# Side chain by side chain: a nanobody against LYR motif-containing protein 2

The target is LYR motif-containing protein 2, from Endopterygota: MSGKLPRSAMSLKQFMVHQEVLKLYRNIMRTIRQVPDEMDRRYLRDWARNDFRSNRDIKDEFAIKSLIIHGENSLAELRRNLNRTKGS

The starting binder is a 119-residue nanobody: EVQLVESGGGVVQPGGSLRLSCAASGFLFSLSSMSWVRQAPGKGPEWVSRITAFLGITYYADSVKGRFTISRDNSKNTLYLQMNSLRPEDTALYYCARWDPSRNSYTSSSQGTLVTVSS

Here is the predicted structure of the unmutated complex.
């Protein structure tokens, strides 16, 4: 059975968008673990952590959707770069 | 080799505009957090603006908010700072920097580009 949902603190749309941000963050961090160079992994991980922690204060739905689009493009670019390095 | 080369500085009257460029090479520019930092004569470095690596969020110091715009072109590996409504207190050496997470500092070997705002 489900527990109580905090309806008064956040709209369902805001909650769902926030969950998409968390999912994107987890996908980025998982992909960073595949980066072969340890120094590059440290830079990328710390940059991603800092970026997403700073995002926690953003409440505007359109601003968050724009961030999700940018983050998805960044993830795709990271994956493309990994595919080139794995081809060796 | 990480390389950052700034350009676009010069002498401009108060109220004028300049666009600074920072050409980057030797690292994954499009996936890096980049900042503009300035240093006025006799003062310490002052952070001006940042664009973040993964979400592309832009941040500005209160002293420049509404007047300066950070952007980048990942296809050209170039970071920009559009500076409008310039004031004499904006006079400084401007340089771009990549944040170094392990040192919590900026990694830059660049010379910067000088902006002088005076009548």
């Amino acid at each position: 059975m489900s527990g109580k949902l905090p309806r008064s603190a956040m709209s369902l749309k805001q909650f769902m968008v926030h969950q998409e941000v968390l999912k994107l963050y987890r996908n980025i961090m998982r992909t960073i673990r595949q980066v072969p160079d340890e120094m590059d992994r440290r830079y990328l991980r710390d940059w991603a952590r800092n970026d997403f922690r700073s995002n926690r204060d953003i409440k505007d739905e359109f601003a968050i959707k724009s961030l999700i689009i940018h983050g998805e493009n960044s993830l795709a670019e990271l994956r493309r770069n990994l595919n080139r390095t794995k081809g060796s | 080799e990480v390389q950052l080369v700034e350009s676009g500085g010069g002498v401009v009257q108060p109220g004028g505009s300049l666009r600074l460029s920072c050409a980057a090479s030797g690292f994954l520019f499009s996936l890096s957090s980049m900042s503009w930092v300035r240093q006025a004569p006799g003062k310490g470095p002052e952070w001006v603006s940042r664009i973040t690596a993964f979400l592309g969020i832009t941040y500005y110091a209160d002293s420049v908010k509404g007047r300066f715009t950070i952007s980048r072109d990942n296809s050209k590996n170039t970071l920009y700072l559009q500076m409008n409504s310039l004031r004499p207190e904006d006079t400084a050496l401007y340089y771009c920097a990549r944040w170094d997470p392990s040192r919590n500092s900026y990694t830059s070997s660049s010379q910067g580009t000088l902006v002088t705002v005076s009548s």

The site is helical. The target offers nonpolar side chains such as Ile28, Leu44 and Leu78, the aromatic rings of Tyr43 and Trp47, and polar groups including Asp46, Asp51 and Ser74. Numbering is sequential along each chain and follows no antibody scheme. Every structure and binding effect here is computed, not measured.

## 1. Positions 54 and 107

Is binding lower or higher with tryptophan in place of the binder's Phe54 and aspartate in place of Thr107? Much higher, by prediction.

The larger ring keeps phenylalanine's contacts, reaches the target's Ile32 and Leu78, and donates a hydrogen bond to its Leu44 backbone. Asp107 hydrogen-bonds to target Tyr43, while binder Ser30 loses its bond to target Glu77. Either replacement could account for the gain, and both carry forward.

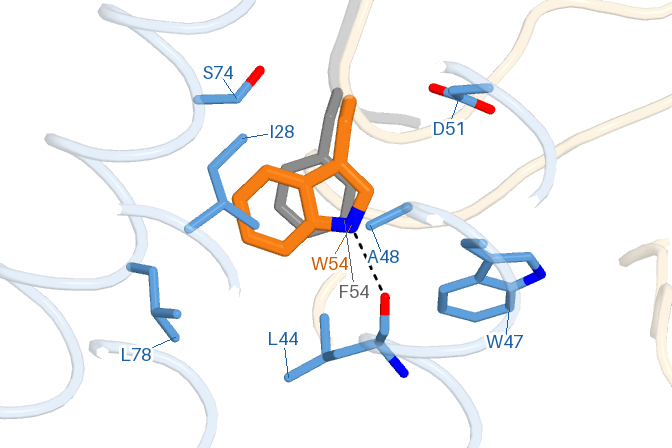
Tryptophan (orange) in place of Phe54 (gray), with target residues in blue, including Ile28, Leu44 and Leu78. The close-ups each come from a single predicted structure, whose polar contacts are dashed; a bond that most other predictions lack is treated as absent in the text.

## 2. Positions 31 and 32

Does methionine in place of Leu31, with tyrosine in place of Ser32, hurt or help? It hurts predicted binding badly.

In the best design so far, Leu31 rests against the target's Leu44, Ser74 and Leu78, and Ser32 against its Trp47. This candidate cannot be placed reliably, so no new contacts explain the loss.

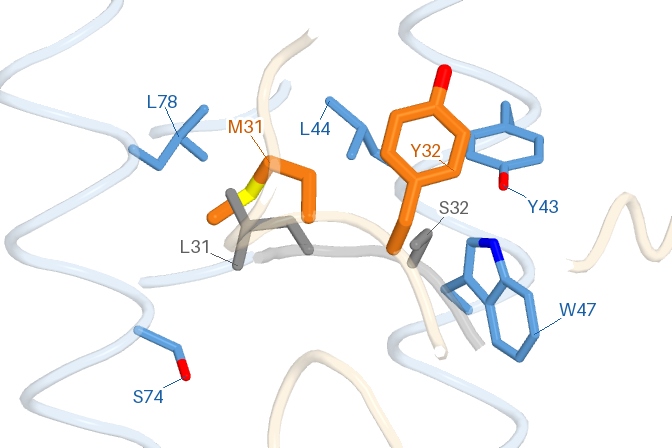
Methionine in place of Leu31 and tyrosine in place of Ser32, with target Leu44, Trp47 and Leu78.

## 3. Positions 28 and 33

How would phenylalanine in place of Leu28 and aspartate in place of Ser33 change the interaction? They are predicted to leave it about the same.

Leu28 only grazes the target, whereas Phe28 meets its Val35, Asp40, Leu44, Leu78 and Asn81. Asp33 touches target Trp47 as serine does, and binder Trp99 loses target Asn50. Extra contact need not mean a better design, and neither replacement is kept.

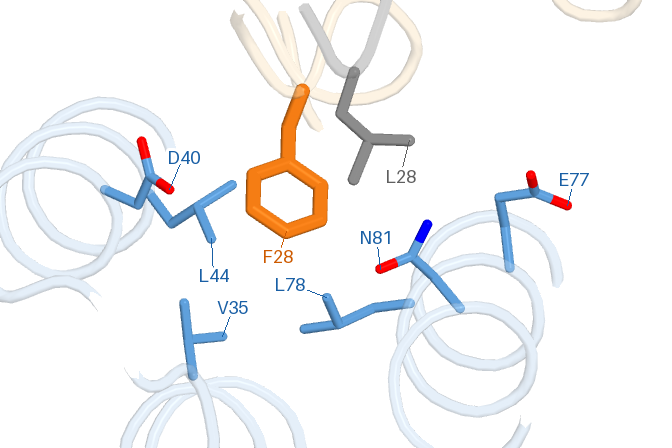
Phenylalanine in place of Leu28, with target Val35, Asp40, Leu44 and Leu78.

## 4. Position 100

What does tryptophan in place of Asp100 do to recognition of the target? Predicted recognition improves.

Asp100 forms a salt bridge with the target's Arg42 but also sits near its negatively charged Asp46. Tryptophan gives up the bridge, lies against target Met39 and Tyr43, and hydrogen-bonds to Asp46, which also gains a backbone hydrogen bond with binder Ser102. Less repulsion and more buried surface probably outweigh the lost bridge. Trp100 stays.

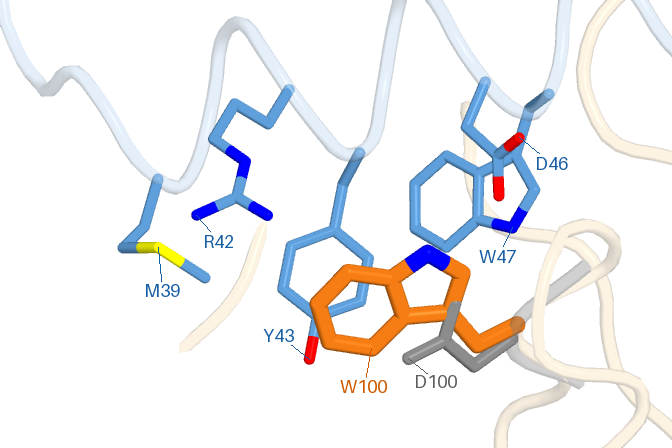
Tryptophan in place of Asp100, with target Met39, Arg42, Tyr43 and Asp46.

## 5. Positions 55 and 57

Good or bad for binding: isoleucine in place of Leu55 and valine in place of Ile57? Very bad, the prediction says.

Leu55 nestles against the target's Asp51, Phe52 and Leu67, and Ile57 against its Asn55 and Leu67. The candidate has no trustworthy pose. Both replacements remain hydrophobic, so altered branching or shorter reach may be responsible.

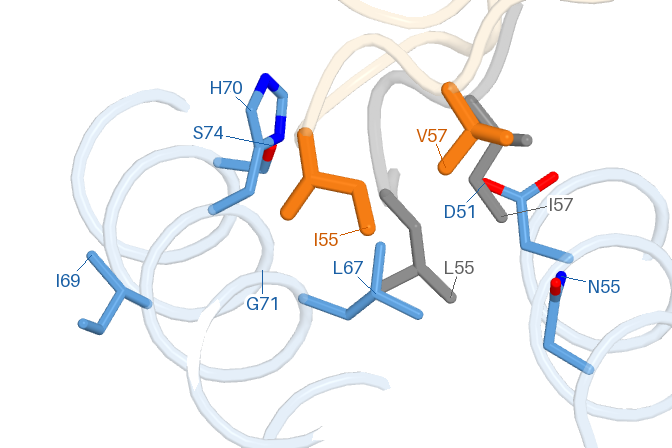
Isoleucine in place of Leu55 and valine in place of Ile57, laid onto the earlier design's pose, with target Asp51, Asn55 and Leu67.

## 6. Position 54

Is tyrosine in place of Trp54 deleterious to binding? Yes, the predicted loss is large.

Trp54 sits among the target's Ile28, Ile32, Leu44 and Leu78. No dependable pose emerges with tyrosine, but its smaller ring and polar hydroxyl plausibly suit this greasy pocket poorly.

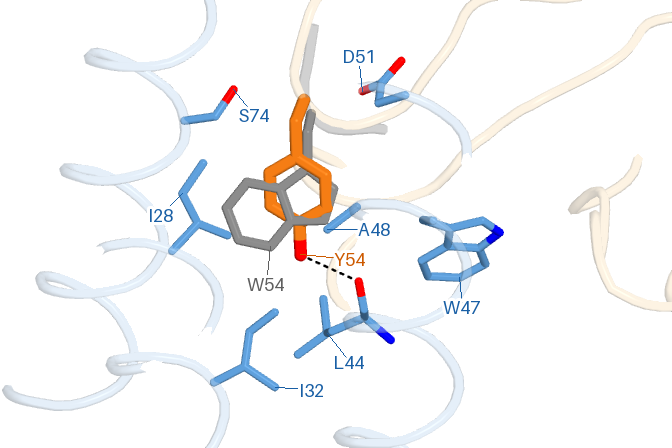
Tyrosine in place of Trp54, with target Ile28, Ile32 and Leu44.

## 7. Positions 55 and 101

Is binding lower or higher with phenylalanine in place of both Leu55 and Pro101? Modelled binding is far lower.

Phe55 keeps leucine's partners and adds the target's Asn55 and Gly71, while Phe101 stays against its Trp47 and Asn50. Elsewhere, binder Thr52 loses its hydrogen bond to target Asp51, and Trp54 loses touch with target Leu78. The added bulk may shift the binder, though neither ring can be blamed alone.

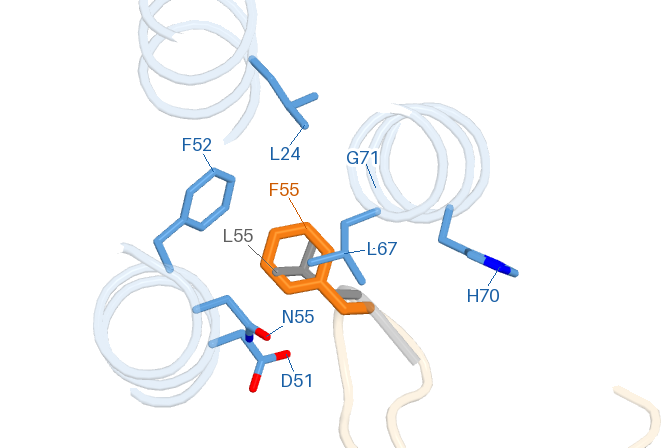
Phenylalanine in place of Leu55, with target Phe52, Asn55, Leu67 and Gly71.

## 8. Position 33

Does glycine in place of Ser33 hurt or help? It helps predicted binding.

Serine's contact with target Trp47 gives way to a backbone hydrogen bond with target Tyr43. The binder's Arg50 and Thr52 now meet Trp47, while its Ser32 and Arg98 leave that ring. Removing the side chain seems to let the binder settle differently around these aromatics. Gly33 joins the best design so far.

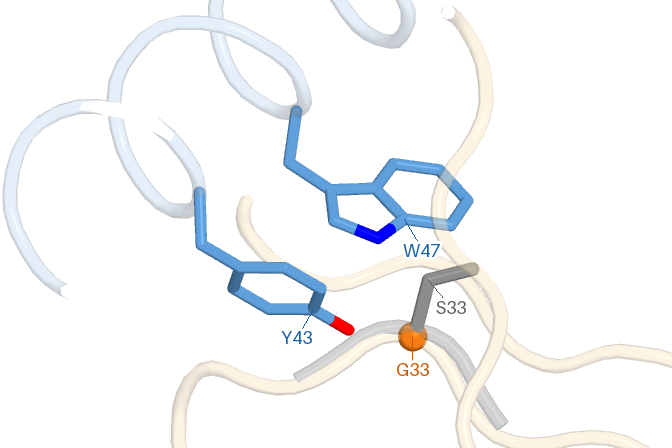
Glycine in place of Ser33, with target Tyr43 and Trp47.

## 9. Position 54

How does recognition fare with methionine in place of Trp54? It is predicted to suffer greatly.

Methionine retains the backbone hydrogen bonds with the target's Asp51 and Ser74, but no longer reaches its Ile28, Ile32 or Leu78 and cannot donate a bond to its Leu44 backbone. Being hydrophobic is apparently not enough here.

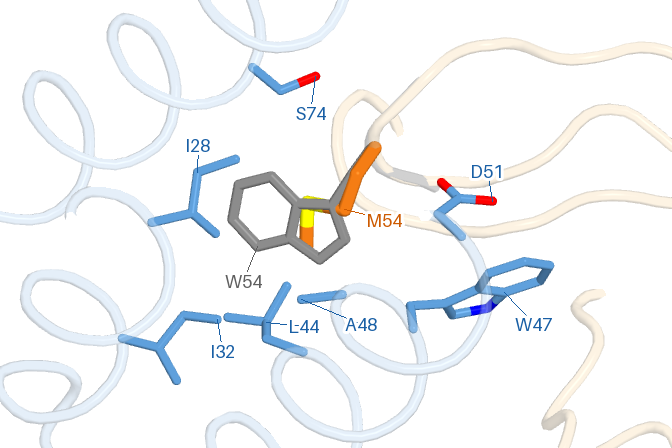
Methionine in place of Trp54, with target Ile28, Ile32, Leu44 and Asp51.

## 10. Position 33

Good or bad for binding: tyrosine in place of Gly33? Very bad, as computed.

Tyrosine leans on the target's Trp47 and hydrogen-bonds to its Asn50, but glycine's backbone bond to target Tyr43 disappears. The binder's Arg50 and Thr52 also leave Trp47, suggesting that the ring undoes the fit glycine allows.

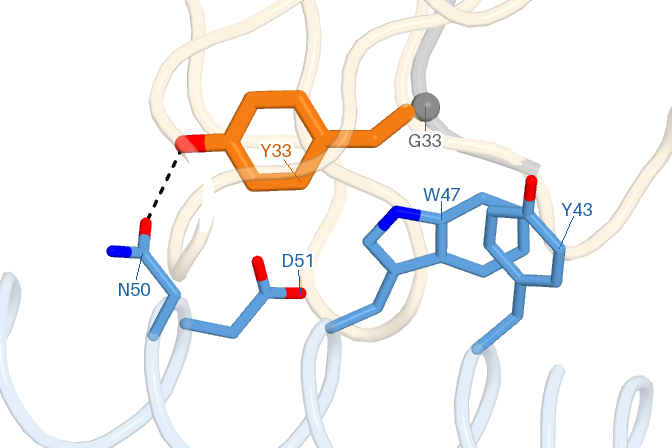
Tyrosine in place of Gly33, with target Tyr43, Trp47 and Asn50.

## 11. Positions 33 and 56

Is alanine in place of both Gly33 and Gly56 deleterious? Yes, expected binding falls sharply.

Ala33 touches target Trp47 and loses the backbone bond to target Tyr43, while Ala56, like glycine, only brushes the target. Even a methyl group may be too much at 33, although this pair does not isolate it.

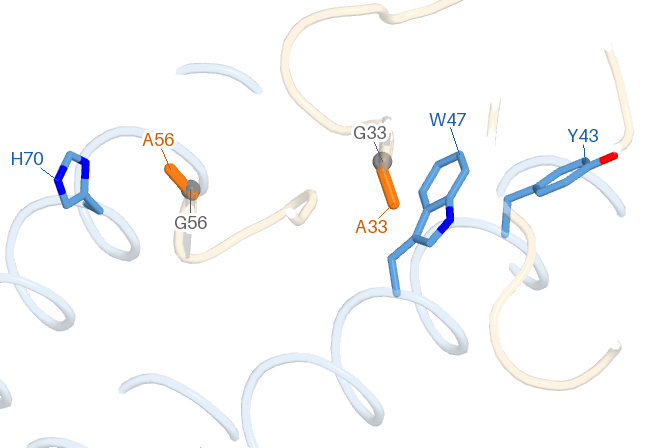
Alanine in place of Gly33 and Gly56, with target Tyr43, Trp47 and His70.

## 12. Position 56

How would glutamine in place of Gly56 change the interaction? It likely wouldn't, according to the prediction.

Glycine skims the target's His70, whereas glutamine lies against it and hydrogen-bonds to target Ser74. The cost of ordering a flexible, hydrated side chain may cancel those gains. Gly56 stays.

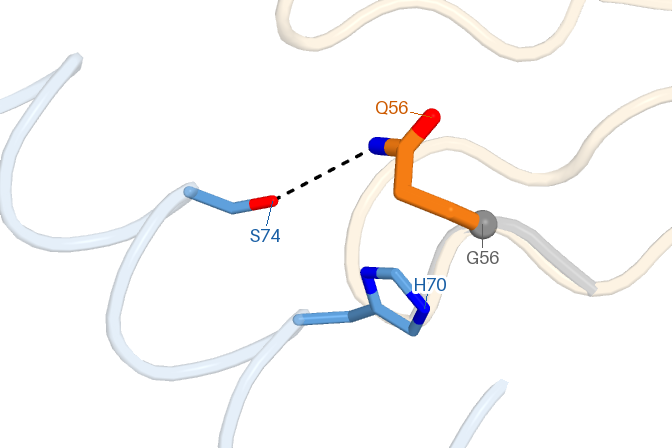
Glutamine in place of Gly56, with target His70 and Ser74.

## 13. Positions 31 and 55

Is binding lower or higher with isoleucine in place of Leu31 and aspartate in place of Leu55? It is predicted to be far lower.

Both leucines cover largely nonpolar patches, and the candidate finds no convincing pose. Aspartate would bring a negative charge beside the target's Asp51, a plausible penalty, but isoleucine may contribute too.

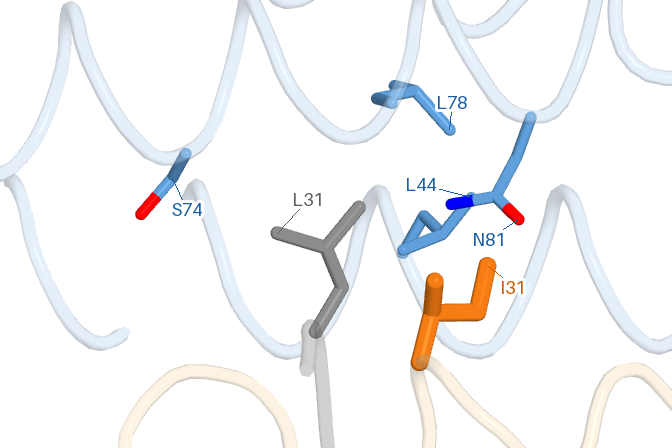
Isoleucine in place of Leu31, with target Leu44, Ser74 and Leu78.

## 14. Position 52

Does aspartate in place of the binder's Thr52 hurt or help? It severely hurts modelled binding.

Both residues touch the target's Trp47 and Asp51. Threonine hydrogen-bonds to Asp51, however, while aspartate confronts it with another negative charge. Trading attraction for repulsion probably explains the drop.

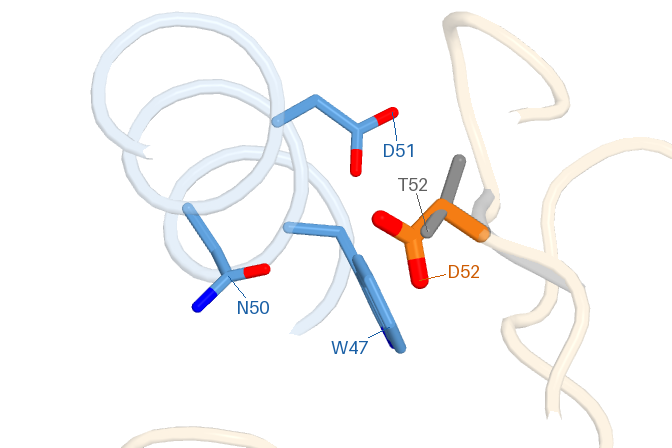
Aspartate in place of Thr52, with target Trp47, Asn50 and Asp51.

## 15. Position 103

How would threonine in place of Arg103 change the interaction? It is expected to weaken it.

Arg103 lies near the target's Arg42, so removing its charge might look helpful. Yet threonine makes no lasting contact, and binder Trp100 loses its contact with Arg42 and its bond to target Asp46. Binder Arg98 also loses its bond to target Tyr43. Arg103 may help indirectly by supporting this loop.

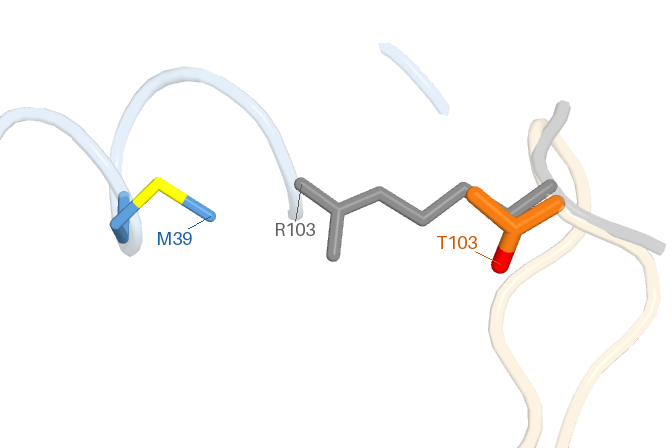
Threonine in place of Arg103, with target Met39.

## 16. Position 32

What happens to recognition with aspartate in place of Ser32? Predicted recognition suffers.

Serine sits against the target's Tyr43, which aspartate hardly reaches. A charged group may be less comfortable beside that ring. New contacts from binder Phe27 to target Asp40 and binder Leu28 to target Leu78 apparently do not compensate.

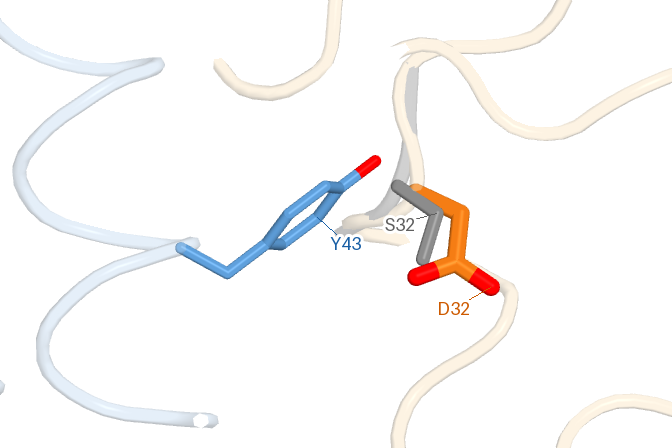
Aspartate in place of Ser32, with target Tyr43.

## What this target wants

The best design overall is candidate 8: EVQLVESGGGVVQPGGSLRLSCAASGFLFSLSGMSWVRQAPGKGPEWVSRITAWLGITYYADSVKGRFTISRDNSKNTLYLQMNSLRPEDTALYYCARWWPSRNSYDSSSQGTLVTVSS

It carries Gly33, Trp54, Trp100 and Asp107, has a confidently modelled interface, and is predicted to bind far better than the start.

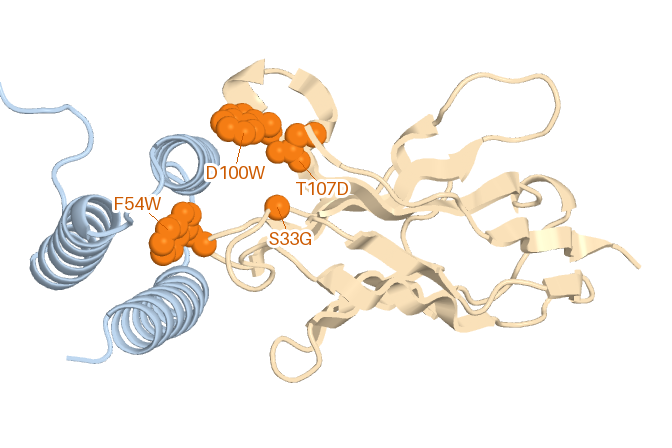
The final complex, with the target pale blue, the binder pale orange and side chains that differ from the start as orange spheres.

The predictions favor tryptophan at binder position 54, filling the target's nonpolar pocket and bonding to its Leu44 backbone, and at 100, against target Met39, Tyr43 and Asp46. They favor glycine at 33 and a small, uncharged serine at 32 beside target Tyr43, plus threonine's hydroxyl at 52 facing target Asp51.

The binder's Arg103 is worth keeping, as are its hydrophobic Leu31, Leu55 and Ile57, though evidence for these last three comes only from paired replacements. Asp107 is never tested alone and has no clear contact in the final interface.

The predictions argue against smaller side chains at 54, adding a side chain at 33, and negative charge at 32 or facing the target's Asp46 and Asp51. Extra contacts from binder positions 28 and 56 bring no evident gain.